Interviewer: The target is a DUF2442 domain-containing protein from Larkinella, possibly just one domain of it: MLHTIRKIEEVQEGHRIVCRFDEDEKRLVDLKPLLRRLDQTPVIQRLWDGNYFREVFLDDYGTLAWDNGVDFCPDVLYAHSLPFPPKNQQKKTV

The starting design is a 90-residue minibinder: MSEELKEYFYAAFREIFEKLGFEIAGSKLFHKILEIMEENKDNDIEEVVEKVKELLREYFESLGLSKSKNYKELIEEFEKLVREVLEELQ

Here is the predicted structure of the unmutated complex.
Amino acid sequence: MLHTIRKIEEVQEGHRIVCRFDEDEKRLVDLKPLLRRLDQTPVIQRLWDGNYFREVFLDDYGTLAWDNGVDFCPDVLYAHSLPFPPKNQQKKTV
Amino acid sequence: MSEELKEYFYAAFREIFEKLGFEIAGSKLFHKILEIMEENKDNDIEEVVEKVKELLREYFESLGLSKSKNYKELIEEFEKLVREVLEELQ
């Protein structure tokens, strides 16, 4: 099943974006692994700049895009995400 | 194009890009390719394949990725997929 992003809730530091997917599902998307896999061309490298990264927008196809032409597949973004907020914030009992 | 054929094309599109290390293939590229295929469905299949390949070349060149290791293989695999879908569409 295809996932689509309906809203960008928050752009966090560290190249992470809180997104609301279809069916109101909120997830924290981590862009670092996706950016690392690509050749570090000038266009791709620009997304490492936090100021430019924050210029992300939601395109008409329900995914994250930047005006230099970079966009991602929303199903790939979903696969690189975790539920937000995290369910078990305190794992240590010791 | 039927929703079933679109779903097949999307799944295959995504598989090609992921296995060849291009997990950036966004919805915009996919929909532009669909638009070309649907608008030109009455044209010769090889003409439509060439239009799609040009769009792919422009996409990868704009990102600086046209010299990446798996680029040529991606273009070849994608050409086969597009031809297959066009044959089903026509």

How does it sit?

Designer: The binder's first helix meets target Cys73 and Asp75, the following loop touches Leu34, Arg37, Leu38 and Phe72, and the second helix lies against Tyr61 and Asp71. The third helix and the loop after it reach target Val70, Thr41 and Asp39. All structures and outcomes here are computed, not measured. Each mutant is compared with the incumbent, the best design so far.

Interviewer: Take these binder mutations together: glutamate 7 to valine, arginine 14 to histidine, isoleucine 24 to phenylalanine and serine 27 to glutamine.

Designer: Glu7 has no stable contact. Arg14 forms a salt bridge with target Asp75, Ile24 touches Leu38 and Phe72, and Ser27 touches Tyr61. The mutant underperforms in silico. Gln27 extends to target Thr63 and Pro74, and Phe24 adds a backbone hydrogen bond to Cys73. Losing the salt bridge and Tyr10's packing on Cys73 may outweigh those gains.

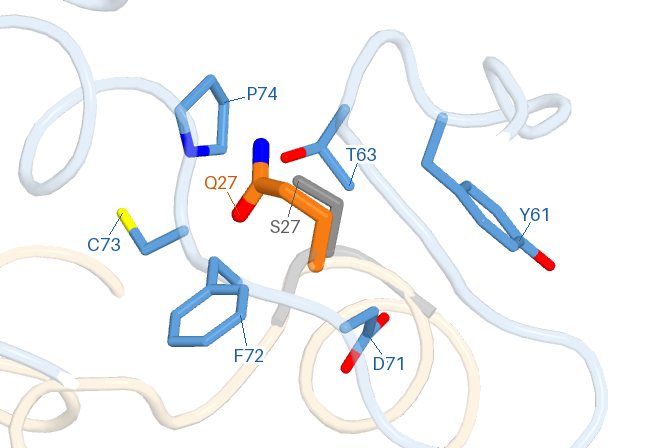
Serine 27 to glutamine near target Tyr61, Thr63 and Pro74, with the old side chain gray, the new one orange and target residues blue. In every panel, a dashed line is a polar contact in that particular model; the text counts only contacts that most of the models share.

Interviewer: What about tyrosine 10 to valine with serine 68 to arginine?

Designer: Tyr10 rests on target Cys73 and hydrogen-bonds to Asp75, while Ser68 hydrogen-bonds to Asp39. The pair is strongly disfavored by the calculation. Arg68 gains a salt bridge to Asp39, but Val10 only grazes target Met1. Valine probably lacks the reach and hydroxyl this site uses.

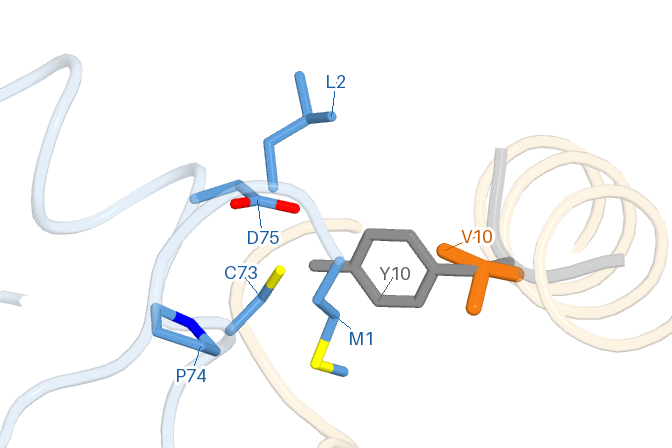
Tyrosine 10 to valine near target Cys73 and Asp75.

Interviewer: And glutamate 7 to aspartate, glycine 26 to alanine, serine 27 to aspartate and leucine 63 to glycine?

Designer: Gly26 skims target Asp71 through Cys73, Ser27 touches Tyr61, and Leu63 contacts Val70 and, through its backbone, Thr41. Glu7 is free. This is computed to be very unfavorable, with no reliable placement of the binder. Asp27 might repel target Asp71, and Gly63 gives up a hydrophobic side chain.

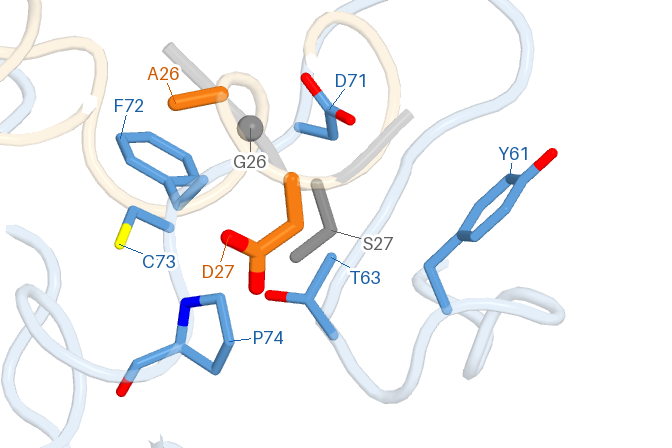
Serine 27 to aspartate and glycine 26 to alanine, overlaid on the incumbent's pose near target Tyr61 and Asp71.

Interviewer: Histidine 31 to leucine with leucine 63 to phenylalanine?

Designer: His31 leans on target Tyr61, and Leu63 on Val70. The mutant underperforms badly in silico, and its binding mode is uncertain. The phenyl ring may be too bulky, though Leu31 could also contribute.

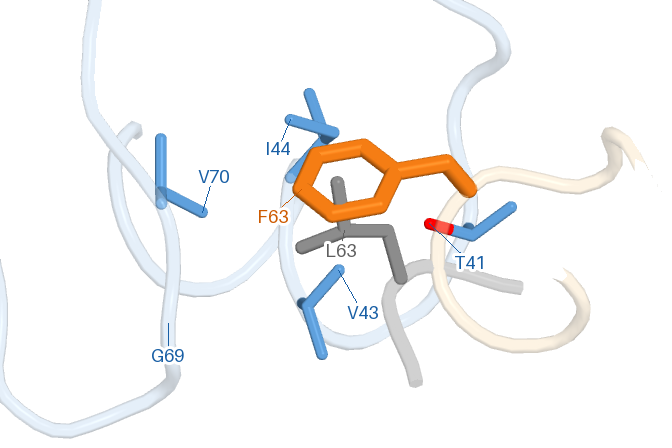
Leucine 63 to phenylalanine near target Thr41 and Val70.

Interviewer: How about glutamate 7 to glutamine and arginine 14 to serine?

Designer: Only Arg14 engages the target, at Cys73 and Asp75. The result is computed to be unfavorable. Binder Tyr59 picks up a hydrogen bond to target Asp71, but neither new residue holds a contact. Serine is probably too short to cover Cys73.

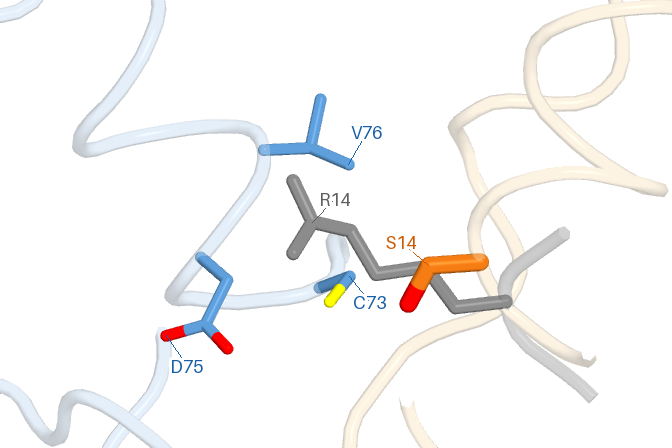
Arginine 14 to serine near target Cys73 and Asp75.

Interviewer: Consider tyrosine 10 to methionine, alanine 25 to glutamate, serine 27 to glycine and lysine 28 to glutamate.

Designer: Tyr10 holds target Cys73 and Asp75, Ala25 brushes Phe72 and Cys73, and Ser27 and Lys28 touch Tyr61, with Lys28's backbone bonding to Asp71. The calculation heavily disfavors the set and yields no trustworthy complex. Adding acids near an acidic target surface while removing the tyrosine is a plausible cause.

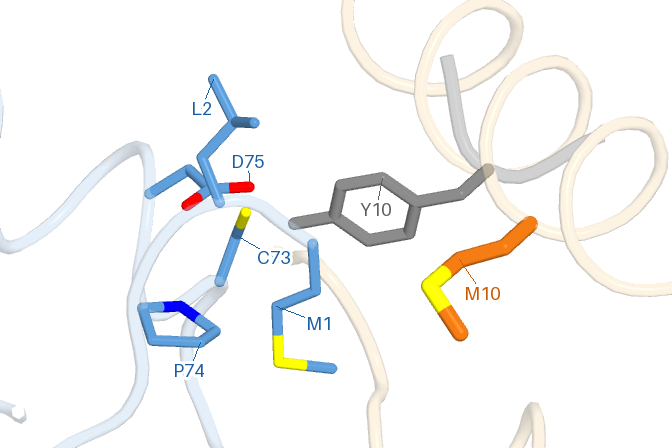
Tyrosine 10 to methionine near target Cys73 and Asp75.

Interviewer: Leucine 29 to phenylalanine with serine 68 to valine?

Designer: Leu29 has no lasting target contact, and Ser68 bonds to target Asp39. This is computed to be highly unfavorable, leaving the pose unresolved. Valine's side chain cannot hydrogen-bond, and Phe29 might disturb the binder's own packing.

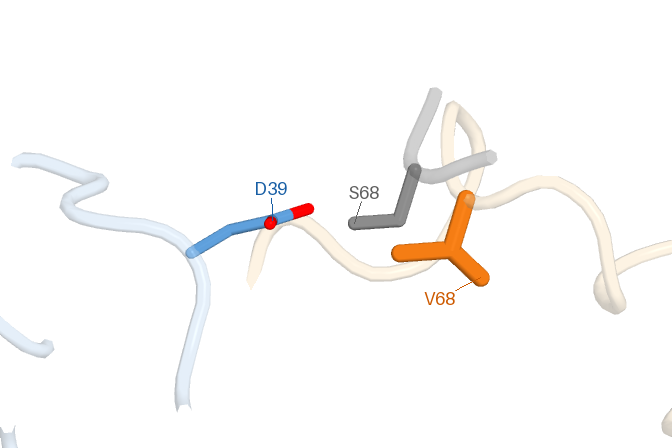
Serine 68 to valine beside target Asp39.

Interviewer: What of isoleucine 24 to alanine and serine 27 to leucine?

Designer: Ile24 sits against target Leu38 and Phe72, and Ser27 against Tyr61. The mutant outperforms by a wide margin in silico and becomes the incumbent. Leu27 spans target Tyr61, Thr63 and Pro74. The backbones of binder Ala24, Gly26 and Leu27 now hydrogen-bond to target Asp71, and Phe13 reaches Cys73. Gln27 touched the same three residues, so leucine's nonpolar character may matter, or the smaller Ala24 may let the loop settle closer.

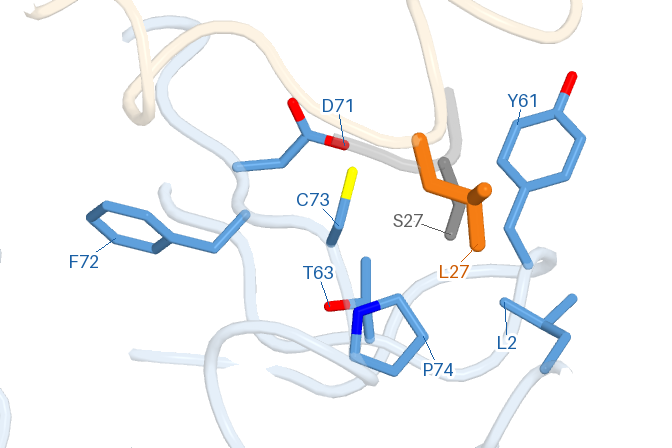
Serine 27 to leucine near target Tyr61, Thr63, Asp71 and Pro74.

Interviewer: Now tyrosine 59 to lysine and serine 62 to arginine?

Designer: Tyr59 only brushes target Gly69 and Asp71, and Ser62 skims Val43. The pair is favored by the calculation and carried forward. Lys59 hydrogen-bonds to the backbone of target Gly69, and Arg62 to that of Asp67 and Asn68, while binder Leu65 gains contact with Asp39. Long, positive side chains likely suit this acidic loop and its backbone carbonyls.

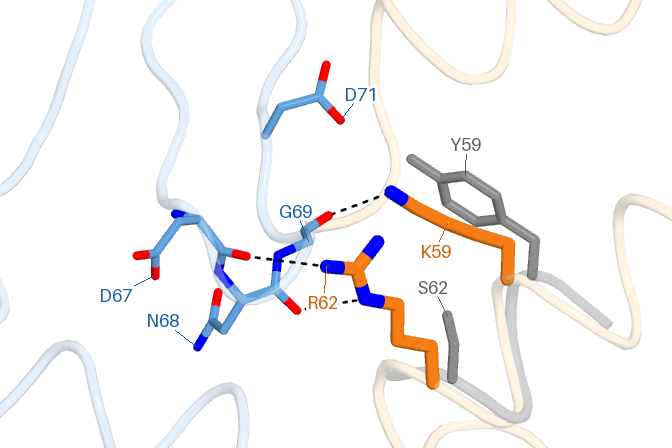
Serine 62 to arginine and tyrosine 59 to lysine near target Asp67, Asn68, Gly69 and Asp71.

Interviewer: Then arginine 14 to isoleucine, lysine 28 to serine, histidine 31 to methionine and serine 68 to asparagine?

Designer: Arg14 touches target Cys73 and Asp75, though now without the salt bridge. Lys28 and His31 meet Tyr61, and Ser68 bonds to Asp39. The set is computed to be favorable, giving a new incumbent. The replacements keep those contacts, including the backbone bond from position 28 to Asp71, except that Ile14 leaves Asp75. Binder Glu35 gains a hydrogen bond to target Tyr61, and Lys59 a salt bridge to Asp71. These may explain the gain, but no single mutation can be credited.

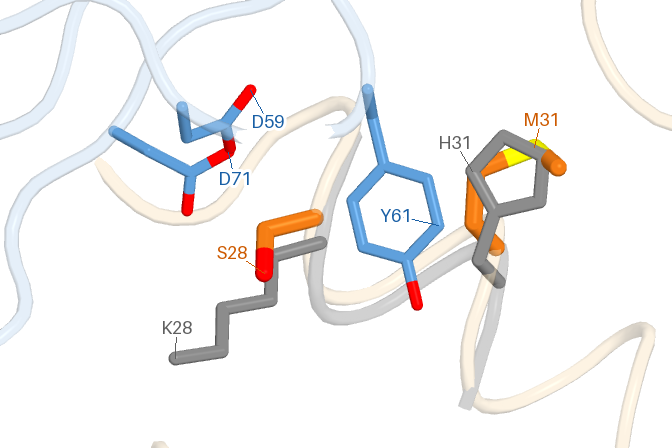
Lysine 28 to serine and histidine 31 to methionine near target Asp59, Tyr61 and Asp71.

Interviewer: Take isoleucine 14 to valine, glutamate 23 to histidine, alanine 24 to lysine and leucine 63 to histidine.

Designer: Ile14 covers target Cys73, Glu23 pairs with Arg37, Ala24 meets Ile44 and Asp71, and Leu63 lies on Gly69 and Val70. The mutant is sharply disfavored by the calculation, with no dependable docking. Removing the acid and placing polar groups at two nonpolar contacts could each hurt.

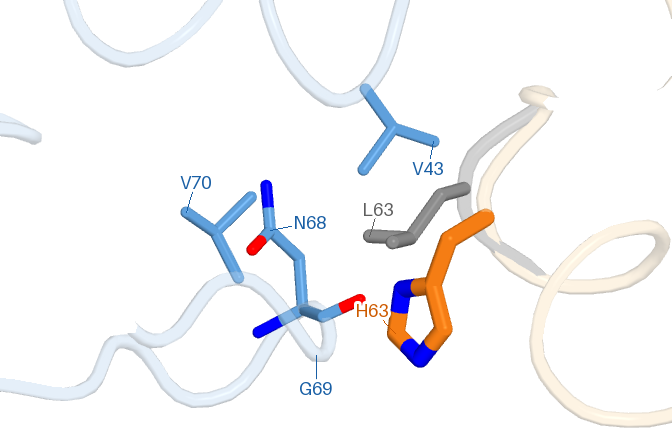
Leucine 63 to histidine, overlaid on the incumbent's pose near target Gly69 and Val70.

Interviewer: Tyrosine 10 to aspartate with glutamate 23 to aspartate?

Designer: Tyr10 engages target Cys73 and Asp75, and Glu23 bridges to Arg37. This underperforms severely in silico. Asp23 keeps the bridge, but Asp10 touches only target Leu2, perhaps repelled by Asp75. Binder Phe13, Glu18 and Ala24 also lose their contacts with target Cys73, Arg37 and Ile44, respectively.

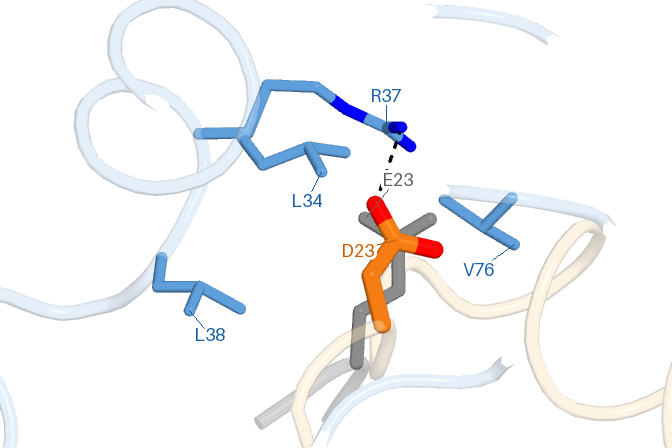
Glutamate 23 to aspartate near target Leu34 and Arg37.

Interviewer: And leucine 29 to glutamine with leucine 63 to phenylalanine?

Designer: Leu29 grazes target Asp71, while Leu63 contacts Thr41, Gly69 and Val70. The outcome is computed to be very unfavorable, and the binder's position is uncertain. Phe63 has now fared poorly with different partners, which suggests crowding without proving it.

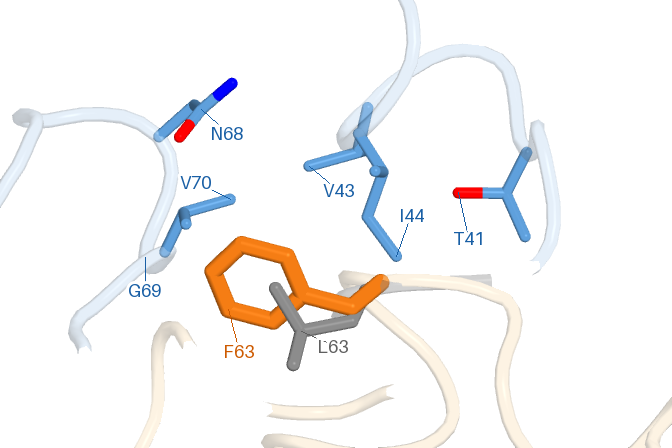
Leucine 63 to phenylalanine, overlaid on the incumbent's pose near target Thr41, Gly69 and Val70.

Interviewer: What about tyrosine 10 to phenylalanine, isoleucine 14 to proline, alanine 25 to arginine and glycine 26 to glutamate?

Designer: Tyr10 and Ile14 share target Cys73, and Tyr10 bonds to Asp75. Ala25 skims Asp71, which Gly26 holds through its backbone. The calculation strongly disfavors the mutant, and no convincing complex emerges. Phenylalanine lacks the hydroxyl, proline tends to break helices, and Glu26 may crowd and repel Asp71.

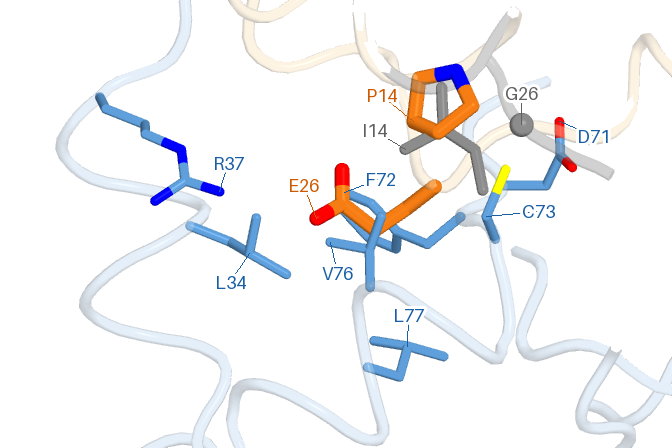
Glycine 26 to glutamate and isoleucine 14 to proline, overlaid on the incumbent's pose near target Asp71 and Cys73.

Interviewer: Glutamate 23 to aspartate with leucine 63 to valine?

Designer: Glu23 pairs with target Arg37, and Leu63 meets Thr41, Gly69 and Val70. The mutant underperforms greatly in silico. Both replacements keep those contacts, and Val63 adds target Val43. However, binder Ala24 shifts from Ile44 to Leu38, and both it and Gly26 lose their bonds to Asp71's backbone. The shorter side chains may pull the loop out of register.

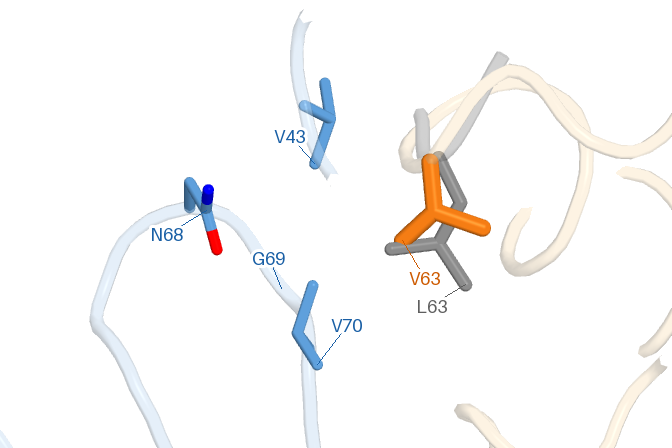
Leucine 63 to valine near target Val43, Gly69 and Val70.

Interviewer: Methionine 31 to glutamate and leucine 65 to lysine?

Designer: Met31 rests on target Tyr61, and Leu65 on Asp39 and Ile44. The pair is computed to be markedly unfavorable, without a credible pose. Both mutations put charge into packing contacts, which probably carries a desolvation cost.

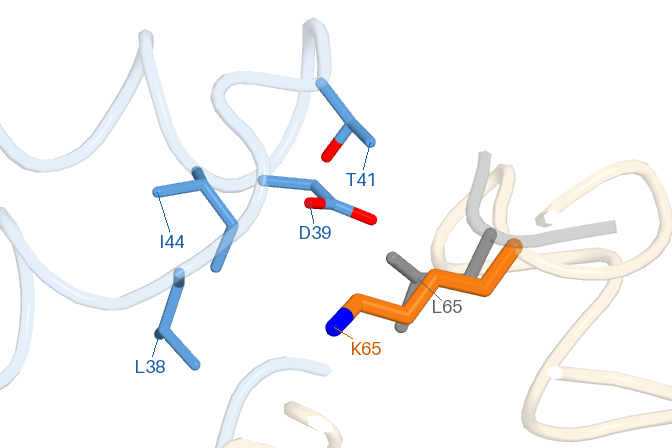
Leucine 65 to lysine near target Asp39 and Ile44.

Interviewer: Which design is best overall?

Designer: The incumbent carrying Ile14, Ala24, Leu27, Ser28, Met31, Lys59, Arg62 and Asn68. It far outperforms the start in silico, and its interface is predicted with confidence.

Its sequence is: MSEELKEYFYAAFIEIFEKLGFEAAGLSLFMKILEIMEENKDNDIEEVVEKVKELLREKFERLGLSKNKNYKELIEEFEKLVREVLEELQ

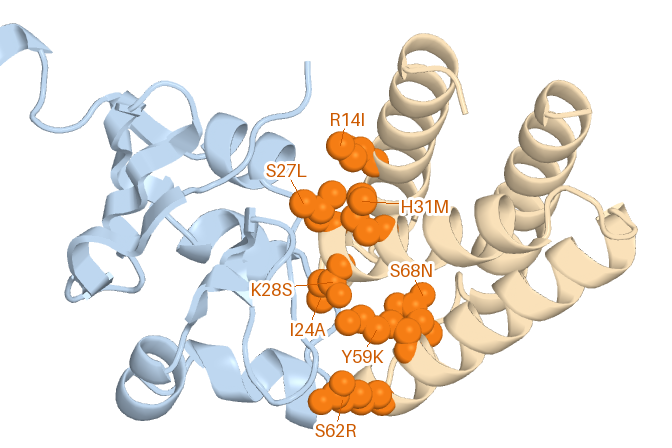
The whole final complex, with the target pale blue, the binder pale orange and side chains that differ from the start as orange spheres.

Interviewer: So what does this target want from a binder?

Designer: The predictions favor a binder backbone that wraps target Asp71, with small residues at binder positions 24 and 26 and leucine at 27 across Tyr61, Thr63 and Pro74. Target Tyr61 also takes Ser28, Met31 and a hydrogen bond from Glu35. Binder Tyr10, Phe13 and Ile14 cover target Cys73, with the tyrosine bonding to Asp75.

Charges are favored where they find partners: binder Glu18 and Glu23 at target Arg37, and Lys59 and Arg62 along the loop from Asp67 to Asp71. Leucines at binder positions 63 and 65 suit target Val70 and Ile44, and a hydrogen-bonding side chain at 68 suits Asp39.

The predictions argue against replacing Tyr10 or Leu63, shortening Glu23, adding acids near target Asp71, or putting charge into nonpolar contacts. Since mutations always came in groups, each of these preferences remains an inference.